# Editing a minibinder against dTTP/UTP pyrophosphatase

The target is dTTP/UTP pyrophosphatase from Chloroflexota: MSTDTKTHSVVLVLASKSRRRLSIIRNAWPYSFVIKPSTTIEDTPNINETVQAYTSRIALDKIKIISKYKSPQRFFVSADTAVYVDDSILLKPSSDSDALMMLEKLRNKEHIVSTSVSINSVLLDEPIVVNTTTKVRFNNYSFHEMKNYIAACAPLDKSGGYAIQDKKFNFVSKITGCYLNVVGLPMCSLTQQIGKISPDVAKRIKLLSCTACKTNPCNMAENTMEVK

The starting binder, our first reference, is: MKSKVYFEILIVNSDDDLEVLKKDEVDKDDFDEDSLFDLVDKLSKKEKKKALDIVEKFLDDWDDDDDDEIIYYGGNPDGDDNSYVLKLVYAD

In silico complex, binder last:
């Protein structure tokens, strides 16, 4: 055959409202993508639910809603991110004052960022869920720095009241693990899971440089585990 | 009350932010592929080829029944840097 018979295009379908996840996919994913926000999931953590179990449950809920049409070349992906400190899961702040309380709770402490990614495909009997955690330590920023950040960046749509990529955000003293996991989409973990489904697709995914993370390639295997 | 579709062709700027090149809106009942092609025709000659590629791929790839949601569509099937994104918003 002198020309290839048209097959289904490779497409990633991401259930997310996050502009940060859009930026990650646009830079890393070498095929077509669709970002389709889901607005139907509003659960809070269950009693005694770990942050890993919580983000995994929310990611699974999102993927089940969006996976309406399957083909061998479509990868349905969802993600959910939460912050954990001092036995508390921090979600999106309800107000500027709630954001201030979260930043105060995080100040001069180590916290955990948990992102769970769910993947579905016609090649899978059920969705895959993978959790990645990253340890983040914040410096001893002042009250005025917190207020200035909130006024400049309005982080009410971000778990824990911050986005590490915000241009005025300079509160981090240390990151242990995947930087992109803190941003909201651990691409090395996602690539690893896609590689189990389609090695040829995974080979083309670009590794992103993480200027705040000195790991290259990312050591995602040490910071992730599958959740079922 | 009538539903609208807002649609935009965006480019990534030097700060890695999305910048609107052209946008338009129509009633949902009037939205079709010509709405997107008409938007592309408003672009400069240098922008048209990449924007047309994205619109044509969207129309081939996306057959989901819609949507009261926001959709961003992009991609770089040839492996070049991706700088163009199509955004659709279905709203009241």
């Amino acid at each position: 055959m002198s020309t290839d018979t048209k097959t289904h295009s490779v497409v990633l379908v991401l259930a997310s409202k996050s502009r940060r996840r859009l930026s990650i996919i646009r830079n890393a994913w070498p095929y077509s993508f669709v970002i389709k926000p889901s607005t139907t999931i509003e659960d809070t953590p269950n009693i005694n639910e770990t942050v890993q179990a919580y983000t995994s449950r929310i990611a699974l809920d999102k993927i089940k809603i969006i996976s309406k049409y399957k083909s061998p070349q479509r990868f349905f992906v969802s993600a959910d991110t939460a912050v954990y400190v001092d036995d508390s899961i921090l979600l999106k702040p309800s107000s500027d004052s709630d954001a201030l309380m979260m930043l105060e709770k995080l100040r001069n402490k180590e916290h955990i960022v948990s992102t769970s990614v769910s993947i579905n495909s016609v090649l899978l009997d059920e969705p895959i869920v993978v959790n990645t955690t990253t340890k983040v330590r914040f410096n001893n920023y002042s009250f005025h720095e917190m207020k200035n950040y909130i006024a400049a960046c309005a982080p009410l749509d971000k778990s824990g009241g911050y986005a590490i990529q915000d241009k005025k955000f300079n509160f981090v003293s240390k990151i242990t693990g995947c930087y992109l996991n803190v941003v909201g989409l651990p691409m090395c973990s996602l690539t690893q899971q896609i590689g189990k489904i389609s090695p040829d697709v995974a080979k083309r995914i670009k590794l992103l440089s993480c200027t705040a993370c000195k790991t290259n390639p990312c050591n995602m295997a040490e910071n992730t585990m599958e959740v079922k | 009350m009538k539903s609208k579709v807002y649609f935009e062709i965006l480019i990534v700027n030097s700060d890695d932010d999305l910048e609107v090149l052209k946008k338009d809106e129509v009633d949902k009942d009037d939205f079709d592929e010509d709405s997107l092609f008409d938007l592309v025709d408003k672009l400069s000659k240098k922008e048209k080829k990449k924007a047309l590629d994205i619109v044509e791929k969207f129309l081939d790839d996306w057959d989901d029944d819609d949507d009261d949601e926001i959709i961003y569509y992009g991609g770089n099937p040839d492996g070049d840097d991706n700088s163009y994104v199509l955004k659709l918003v279905y709203a009241d």

Every structure and outcome here is computed, and no binding was measured.

## Round 1: Y72Q

Which way does the predicted affinity move with Y72Q? Sharply downward. In the binder's third strand, Y72 rests against target L22 and I35 and pairs its backbone with I35. With glutamine, no reliable placement emerges, which suggests that a polar amide is a poor substitute in these hydrophobic surroundings.

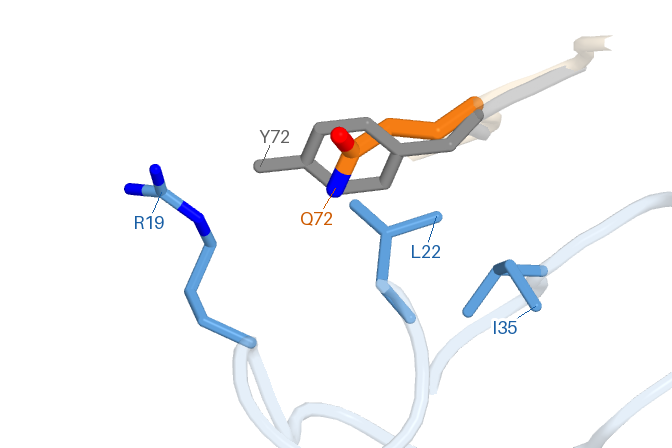
Y72Q laid onto the earlier pose near target R19, L22 and I35, with the old side chain gray, the new one orange and target residues blue. Only one of the repeated predictions is pictured each time, with dashes for its possible hydrogen bonds; some don't hold up in repeat predictions, and the text doesn't count them.

## Round 2: K57I

Would you say K57I pushes the modelled affinity up or down? Up, and this becomes the reference. In the binder's second helix, K57 hydrogen-bonds to target S9, whereas isoleucine leans on target S32. The binder repositions, and its D61 trades target V11 for V34 and gains salt bridges to target K36 and R74. The benefit may lie in this wider rearrangement.

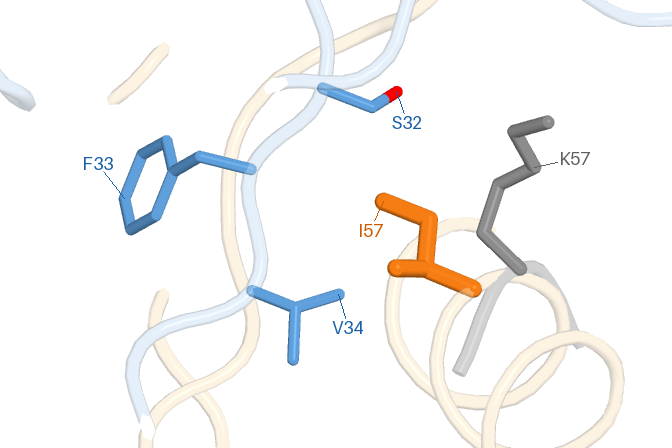
K57I near target S32, F33 and V34, with the old binder laid onto the new pose.

## Round 3: D15Y/E69V/Y72W/D78N

Is the binder predicted to be weaker or stronger with D15Y/E69V/Y72W/D78N? Much weaker, with no dependable pose. The binder's loop residues D15, E69 and D78 have little or no target contact to lose. Suspicion therefore falls on the bulky tryptophan replacing Y72 beside target L22 and I35, though that edit is not isolated.

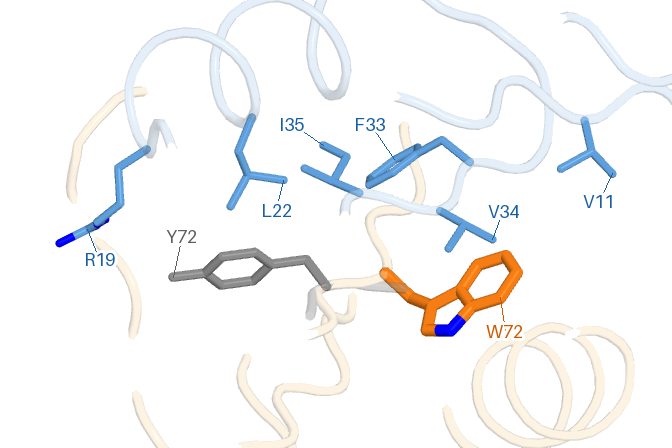
Y72W laid onto the earlier pose near target V11, R19, L22, F33, V34 and I35.

## Round 4: D16Q/D61V/I70E/G74Q

What is your verdict on D16Q/D61V/I70E/G74Q: a help, a hindrance or neither for predicted binding? A large hindrance. Removing the binder's two aspartates costs salt bridges to target R26, K36 and R74. In a changed pose, binder V61 meets target V11 and R74, binder Q74 keeps the backbone bond to target F33, and binder E70 stays marginal. Lost charge pairing may matter, but no single edit can be blamed.

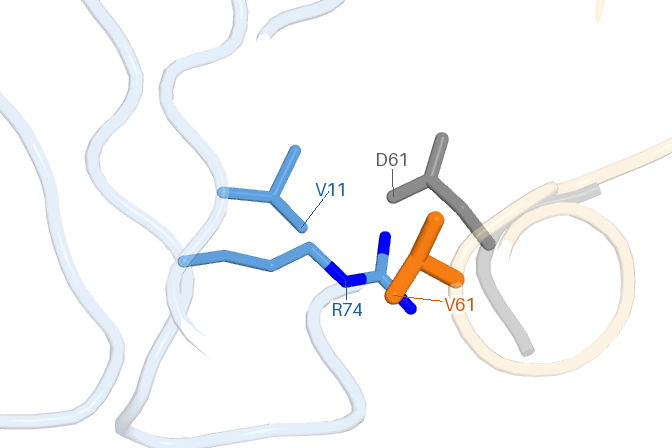
D61V near target V11 and R74, with the old binder laid onto the new pose.

## Round 5: Y73F/P77K/N82D

Where does the computed affinity go with Y73F/P77K/N82D? Downward. The binder's Y73 lies against target V34, while F73 reaches target L22, F33 and I35 and pairs its backbone with F33. Both loop edits lose faint contacts, and as the binder moves, its V12, I57 and D61 slip off target R26, S32 and V34. Gains at one residue need not improve the whole interface.

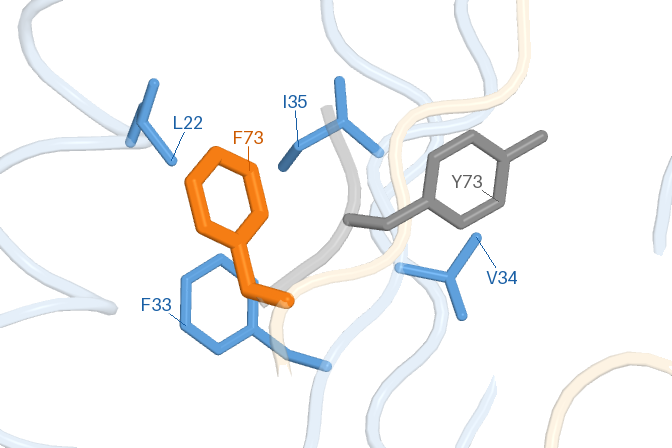
Y73F near target L22, F33, V34 and I35.

## Round 6: D61S/Y72R/G75M/D78S

Do you think D61S/Y72R/G75M/D78S raises or lowers the predicted affinity? It lowers it greatly, leaving the binder's placement uncertain. Serine cannot make the salt bridges of binder D61, and arginine puts a charge where binder Y72 meets hydrophobic target L22 and I35. Either could hurt, and the two loop edits may contribute.

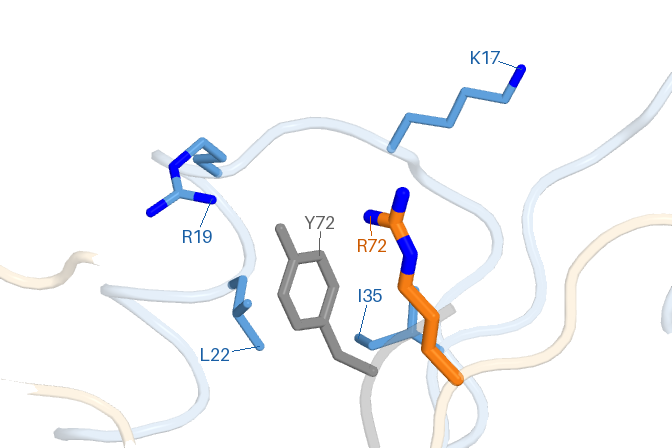
Y72R near target K17, R19, L22 and I35.

## Round 7: Y72Q

Weaker or stronger in the model: the current reference with Y72Q? Far weaker. Once more, no trustworthy pose replaces the one in which the tyrosine meets target L22 and I35. Having isoleucine at binder position 57 does not rescue this edit.

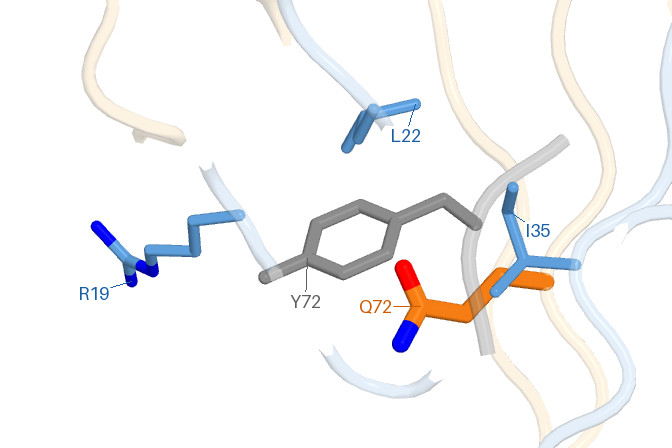
Y72Q near target R19, L22 and I35.

## Round 8: D60T/I71L/D78E/V85F

Should we expect D60T/I71L/D78E/V85F to help binding, hinder it or do neither? To hinder it badly. Binder L71 keeps isoleucine's contact with target K36, positions 60 and 78 contribute little, and F85 in the fourth strand newly reaches target L22 and F33. However, binder D61 loses target V34 and its salt bridge to K36. These contacts do not readily explain so large a drop.

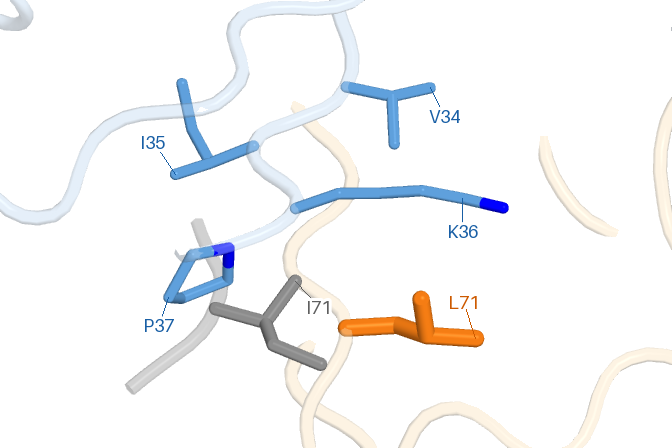
I71L near target V34, I35, K36 and P37.

## Round 9: Y72I

In which direction does Y72I move the modelled affinity? Upward, giving a new reference. Binder I72 sits against target V34, leaving the tyrosine's partners L22 and I35. The strand pairing changes register, so binder I71 now pairs with target I35 and binder Y73 with target F33. Binder D60 also gains a salt bridge to target R74. Isoleucine is hydrophobic and favors strands, which plausibly suits this new alignment.

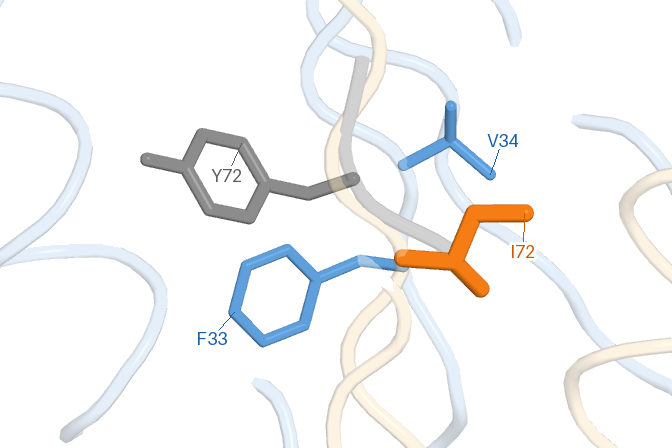
Y72I near target F33 and V34, with the old binder laid onto the new pose.

## Round 10: G75Y

What is your guess for G75Y: predicted affinity up or down? Down. This binder loop position keeps its backbone bond to target S32, and the ring adds contacts with target P30, Y31 and S32. Yet binder D16, N76 and P77 lose hydrogen bonds to target R26, P30 and R204. The loop probably needs glycine's small size or flexibility.

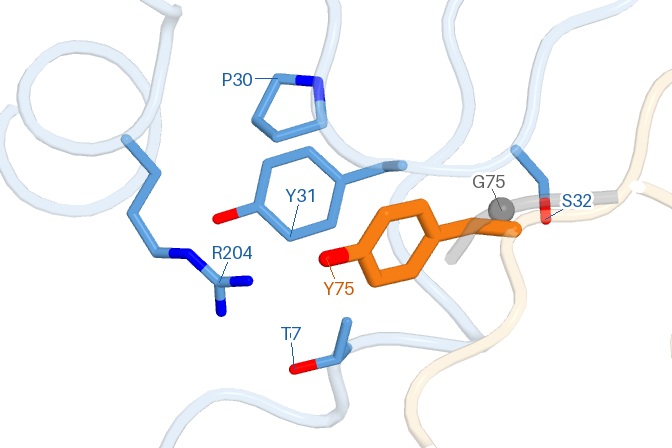
G75Y near target T7, P30, Y31, S32 and R204.

## Round 11: I70T

Is the computed binding weaker or stronger with I70T? Neither, so the reference stays. In the binder's third strand, isoleucine's contact with target V34 gives way to a hydrogen bond from threonine to target K36. Both side chains are branched and suit a strand, and the exchange seems about even.

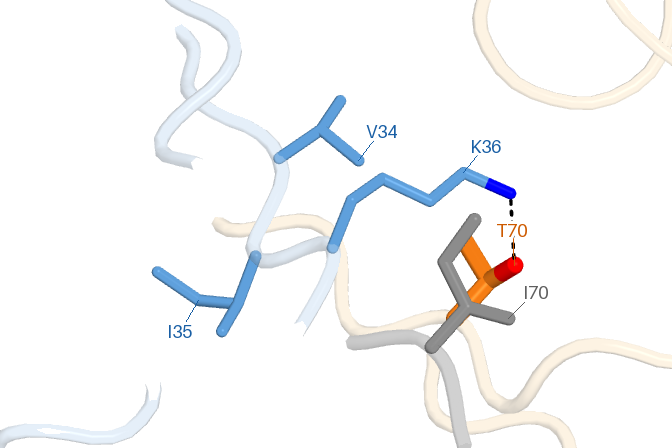
I70T near target V34, I35 and K36.

## Round 12: D61V/D68V/E69D

How would you judge D61V/D68V/E69D for predicted binding: help, hindrance or neither? A help, and all three edits carry forward. Binder position 61 gives up its salt bridge to target R74 for contact with target V34 and backbone hydrogen bonds to target K36 and Y69. Binder V68 settles against target K36 and P37, where aspartate only grazed the surface, while binder D69 stays peripheral. Added nonpolar contact may explain the gain. D61V also appears in round 4's losing set, so context seems to matter.

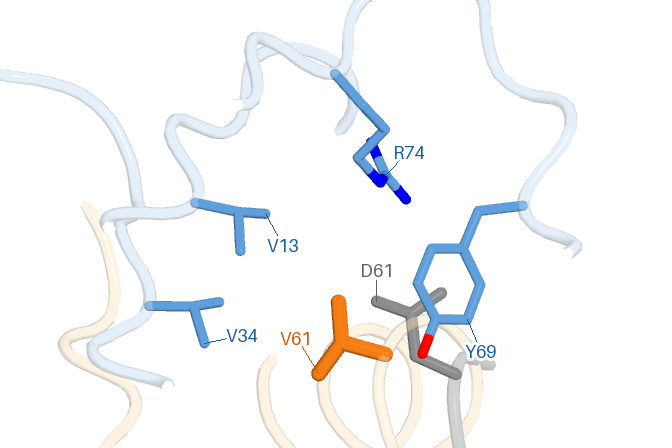
D61V near target V13, V34, Y69 and R74.

## Round 13: K46E

Which way does K46E send the predicted affinity? Nowhere much, and the edit is dropped. Neither lysine nor glutamate at this spot in the binder's second helix keeps hold of the target, presumably why reversing the charge matters so little.

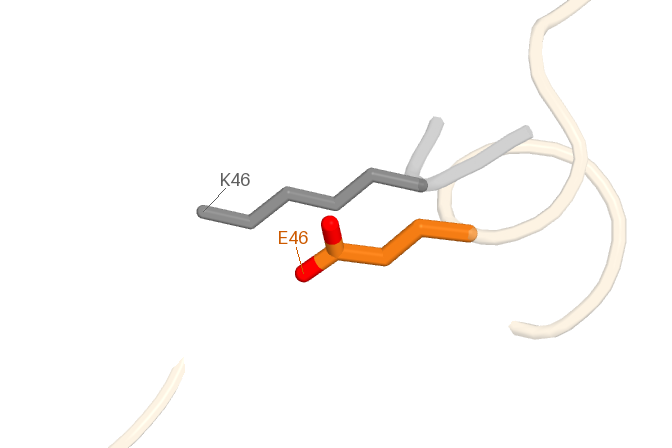
K46E, with no target residue close enough to be drawn.

## Round 14: W62A

Would you expect W62A to push affinity up or down? Neither, it seems, and the reference is unchanged. The binder's loop tryptophan only brushes target K36 and Y69, and alanine is similarly marginal. Binder D63 gains a salt bridge to target K36 as binder V68 loses touch with it. The large ring apparently contributes little.

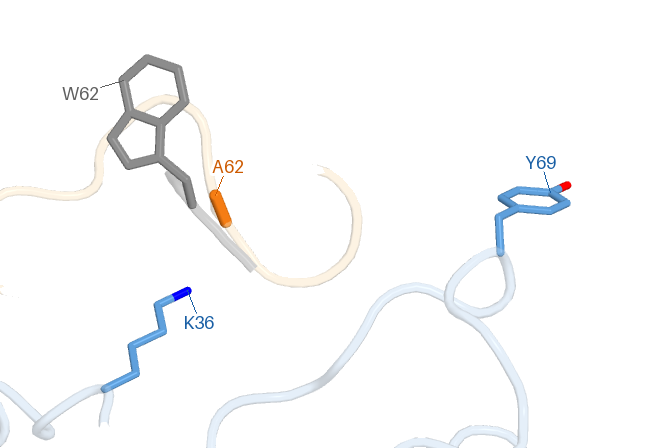
W62A near target K36 and Y69.

## Round 15: G74P

Weaker or stronger, by prediction: the binder with G74P? Much weaker. Both residues merely skim target S32, and binder V61 loses target V34, which hardly explains the fall. Proline restricts the backbone and lacks an amide hydrogen, so it may strain the binder just beyond its paired strand.

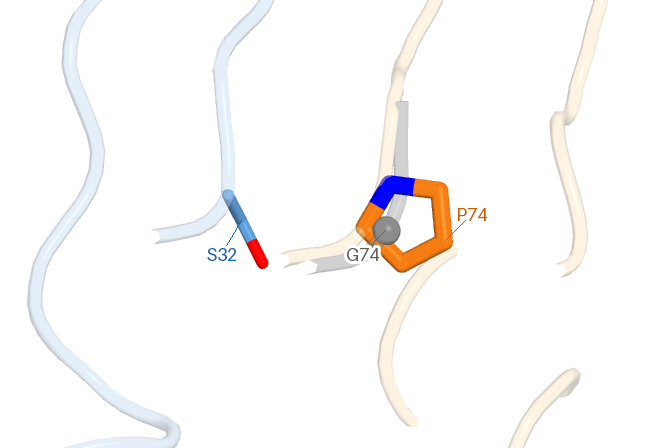
G74P near target S32.

## Round 16: V68D/I72L/G74Q/G75F

Is V68D/I72L/G74Q/G75F a help, a hindrance or neither for modelled binding? A serious hindrance. Binder D68 gives up valine's close fit with target K36 and P37, while L72 keeps target V34 and Q74 stays marginal. Binder F75 meets target P30 and Y31, but neighboring N76 loses its backbone bond to target P30. This echoes G75Y, although the ring may be only part of the problem.

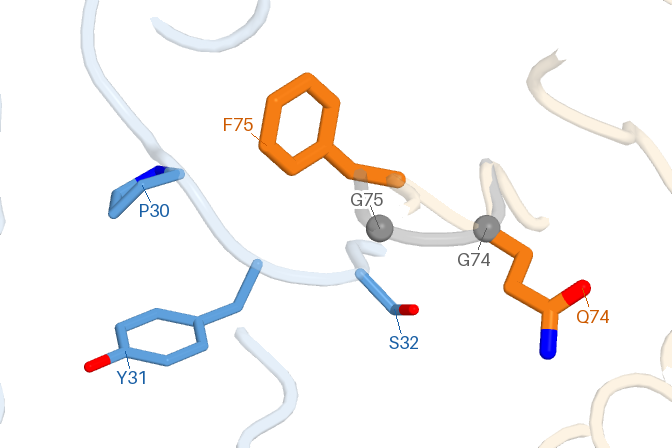
G75F and G74Q near target P30, Y31 and S32.

## Round 17: V12L/Y73A/G74Q

Where does the predicted affinity move with V12L/Y73A/G74Q? It stays about level, and the reference stands. Binder A73 loses the ring's contacts with target L22 and R26 but still touches F33 and pairs with its backbone. Binder positions 12 and 74 have little contact before or after. Backbone pairing may therefore matter more than the ring at position 73.

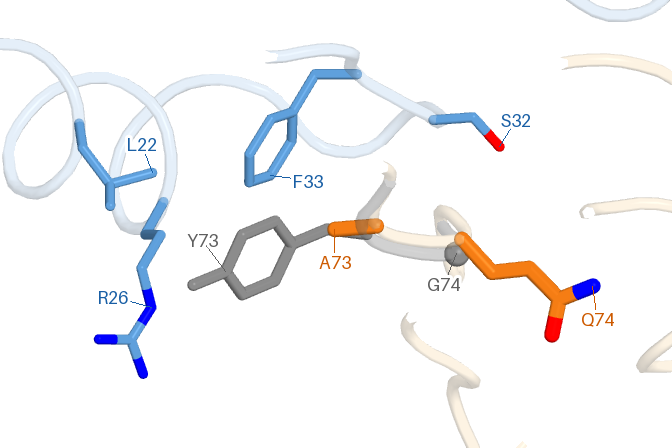
Y73A and G74Q near target L22, R26, S32 and F33.

## Round 18: D60E/I71L/G74Q/N76V

In your view, does D60E/I71L/G74Q/N76V push the computed affinity up or down? Up, and the set is kept. Binder E60 retains the contact with target Y69 and the salt bridge to R74, adding a hydrogen bond to target S67 and a backbone bond to K68. Binder L71 stays paired with target I35 and also reaches L22. Binder Q74 remains marginal, V76 preserves the backbone bond to target P30, and V61 loses target V34. Glutamate's longer reach and leucine's extra contact are plausible causes, though neither is isolated.

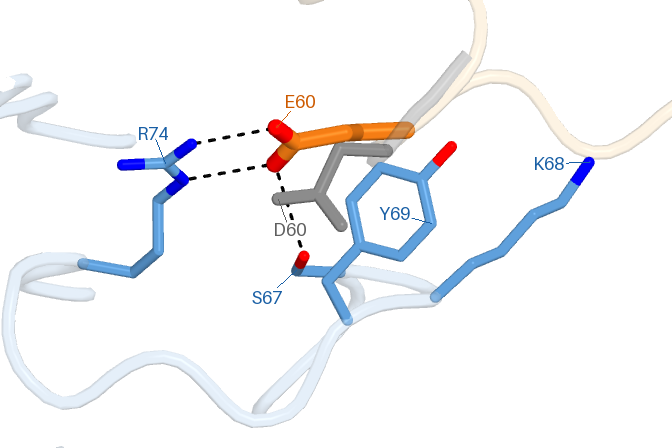
D60E near target S67, K68, Y69 and R74.

## What the predictions favor

The best design overall comes from round 18: MKSKVYFEILIVNSDDDLEVLKKDEVDKDDFDEDSLFDLVDKLSKKEKKKALDIVEIFLEVWDDDDDVDILIYQGVPDGDDNSYVLKLVYAD

It carries K57I/D60E/D61V/D68V/E69D/I71L/Y72I/G74Q/N76V. Its interface is modelled with confidence, and it is predicted to bind far better than the start.

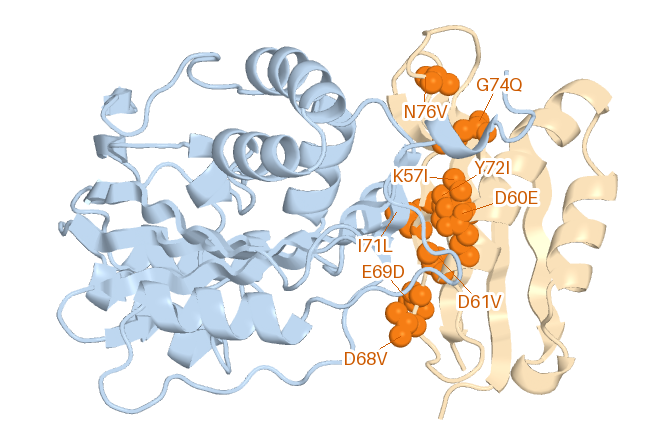
The final complex, with the target pale blue, the binder pale orange and side chains that differ from the start as orange spheres.

The predictions favor a binder strand running along the target's S32 to K36 strand, with binder positions 71 and 73 pairing their backbones with target I35 and F33. Aliphatic side chains suit this surface: binder L71 against target L22 and I35, I72 against target V34, V68 against target K36 and P37, and I57 against target V11. Around them, binder acids D16, E60 and D66 meet target R26, R74 and K36, while binder positions 75 to 77 hydrogen-bond through the backbone to target S32, P30 and R204.

Binder positions 46, 62 and 70 tolerate the edits tried, and position 73 appears able to do without its ring. The predictions argue against glutamine at binder position 72, proline at 74 and an aromatic ring in place of glycine 75. Arginine or tryptophan at 72 also looks risky, although each was tried only alongside other edits.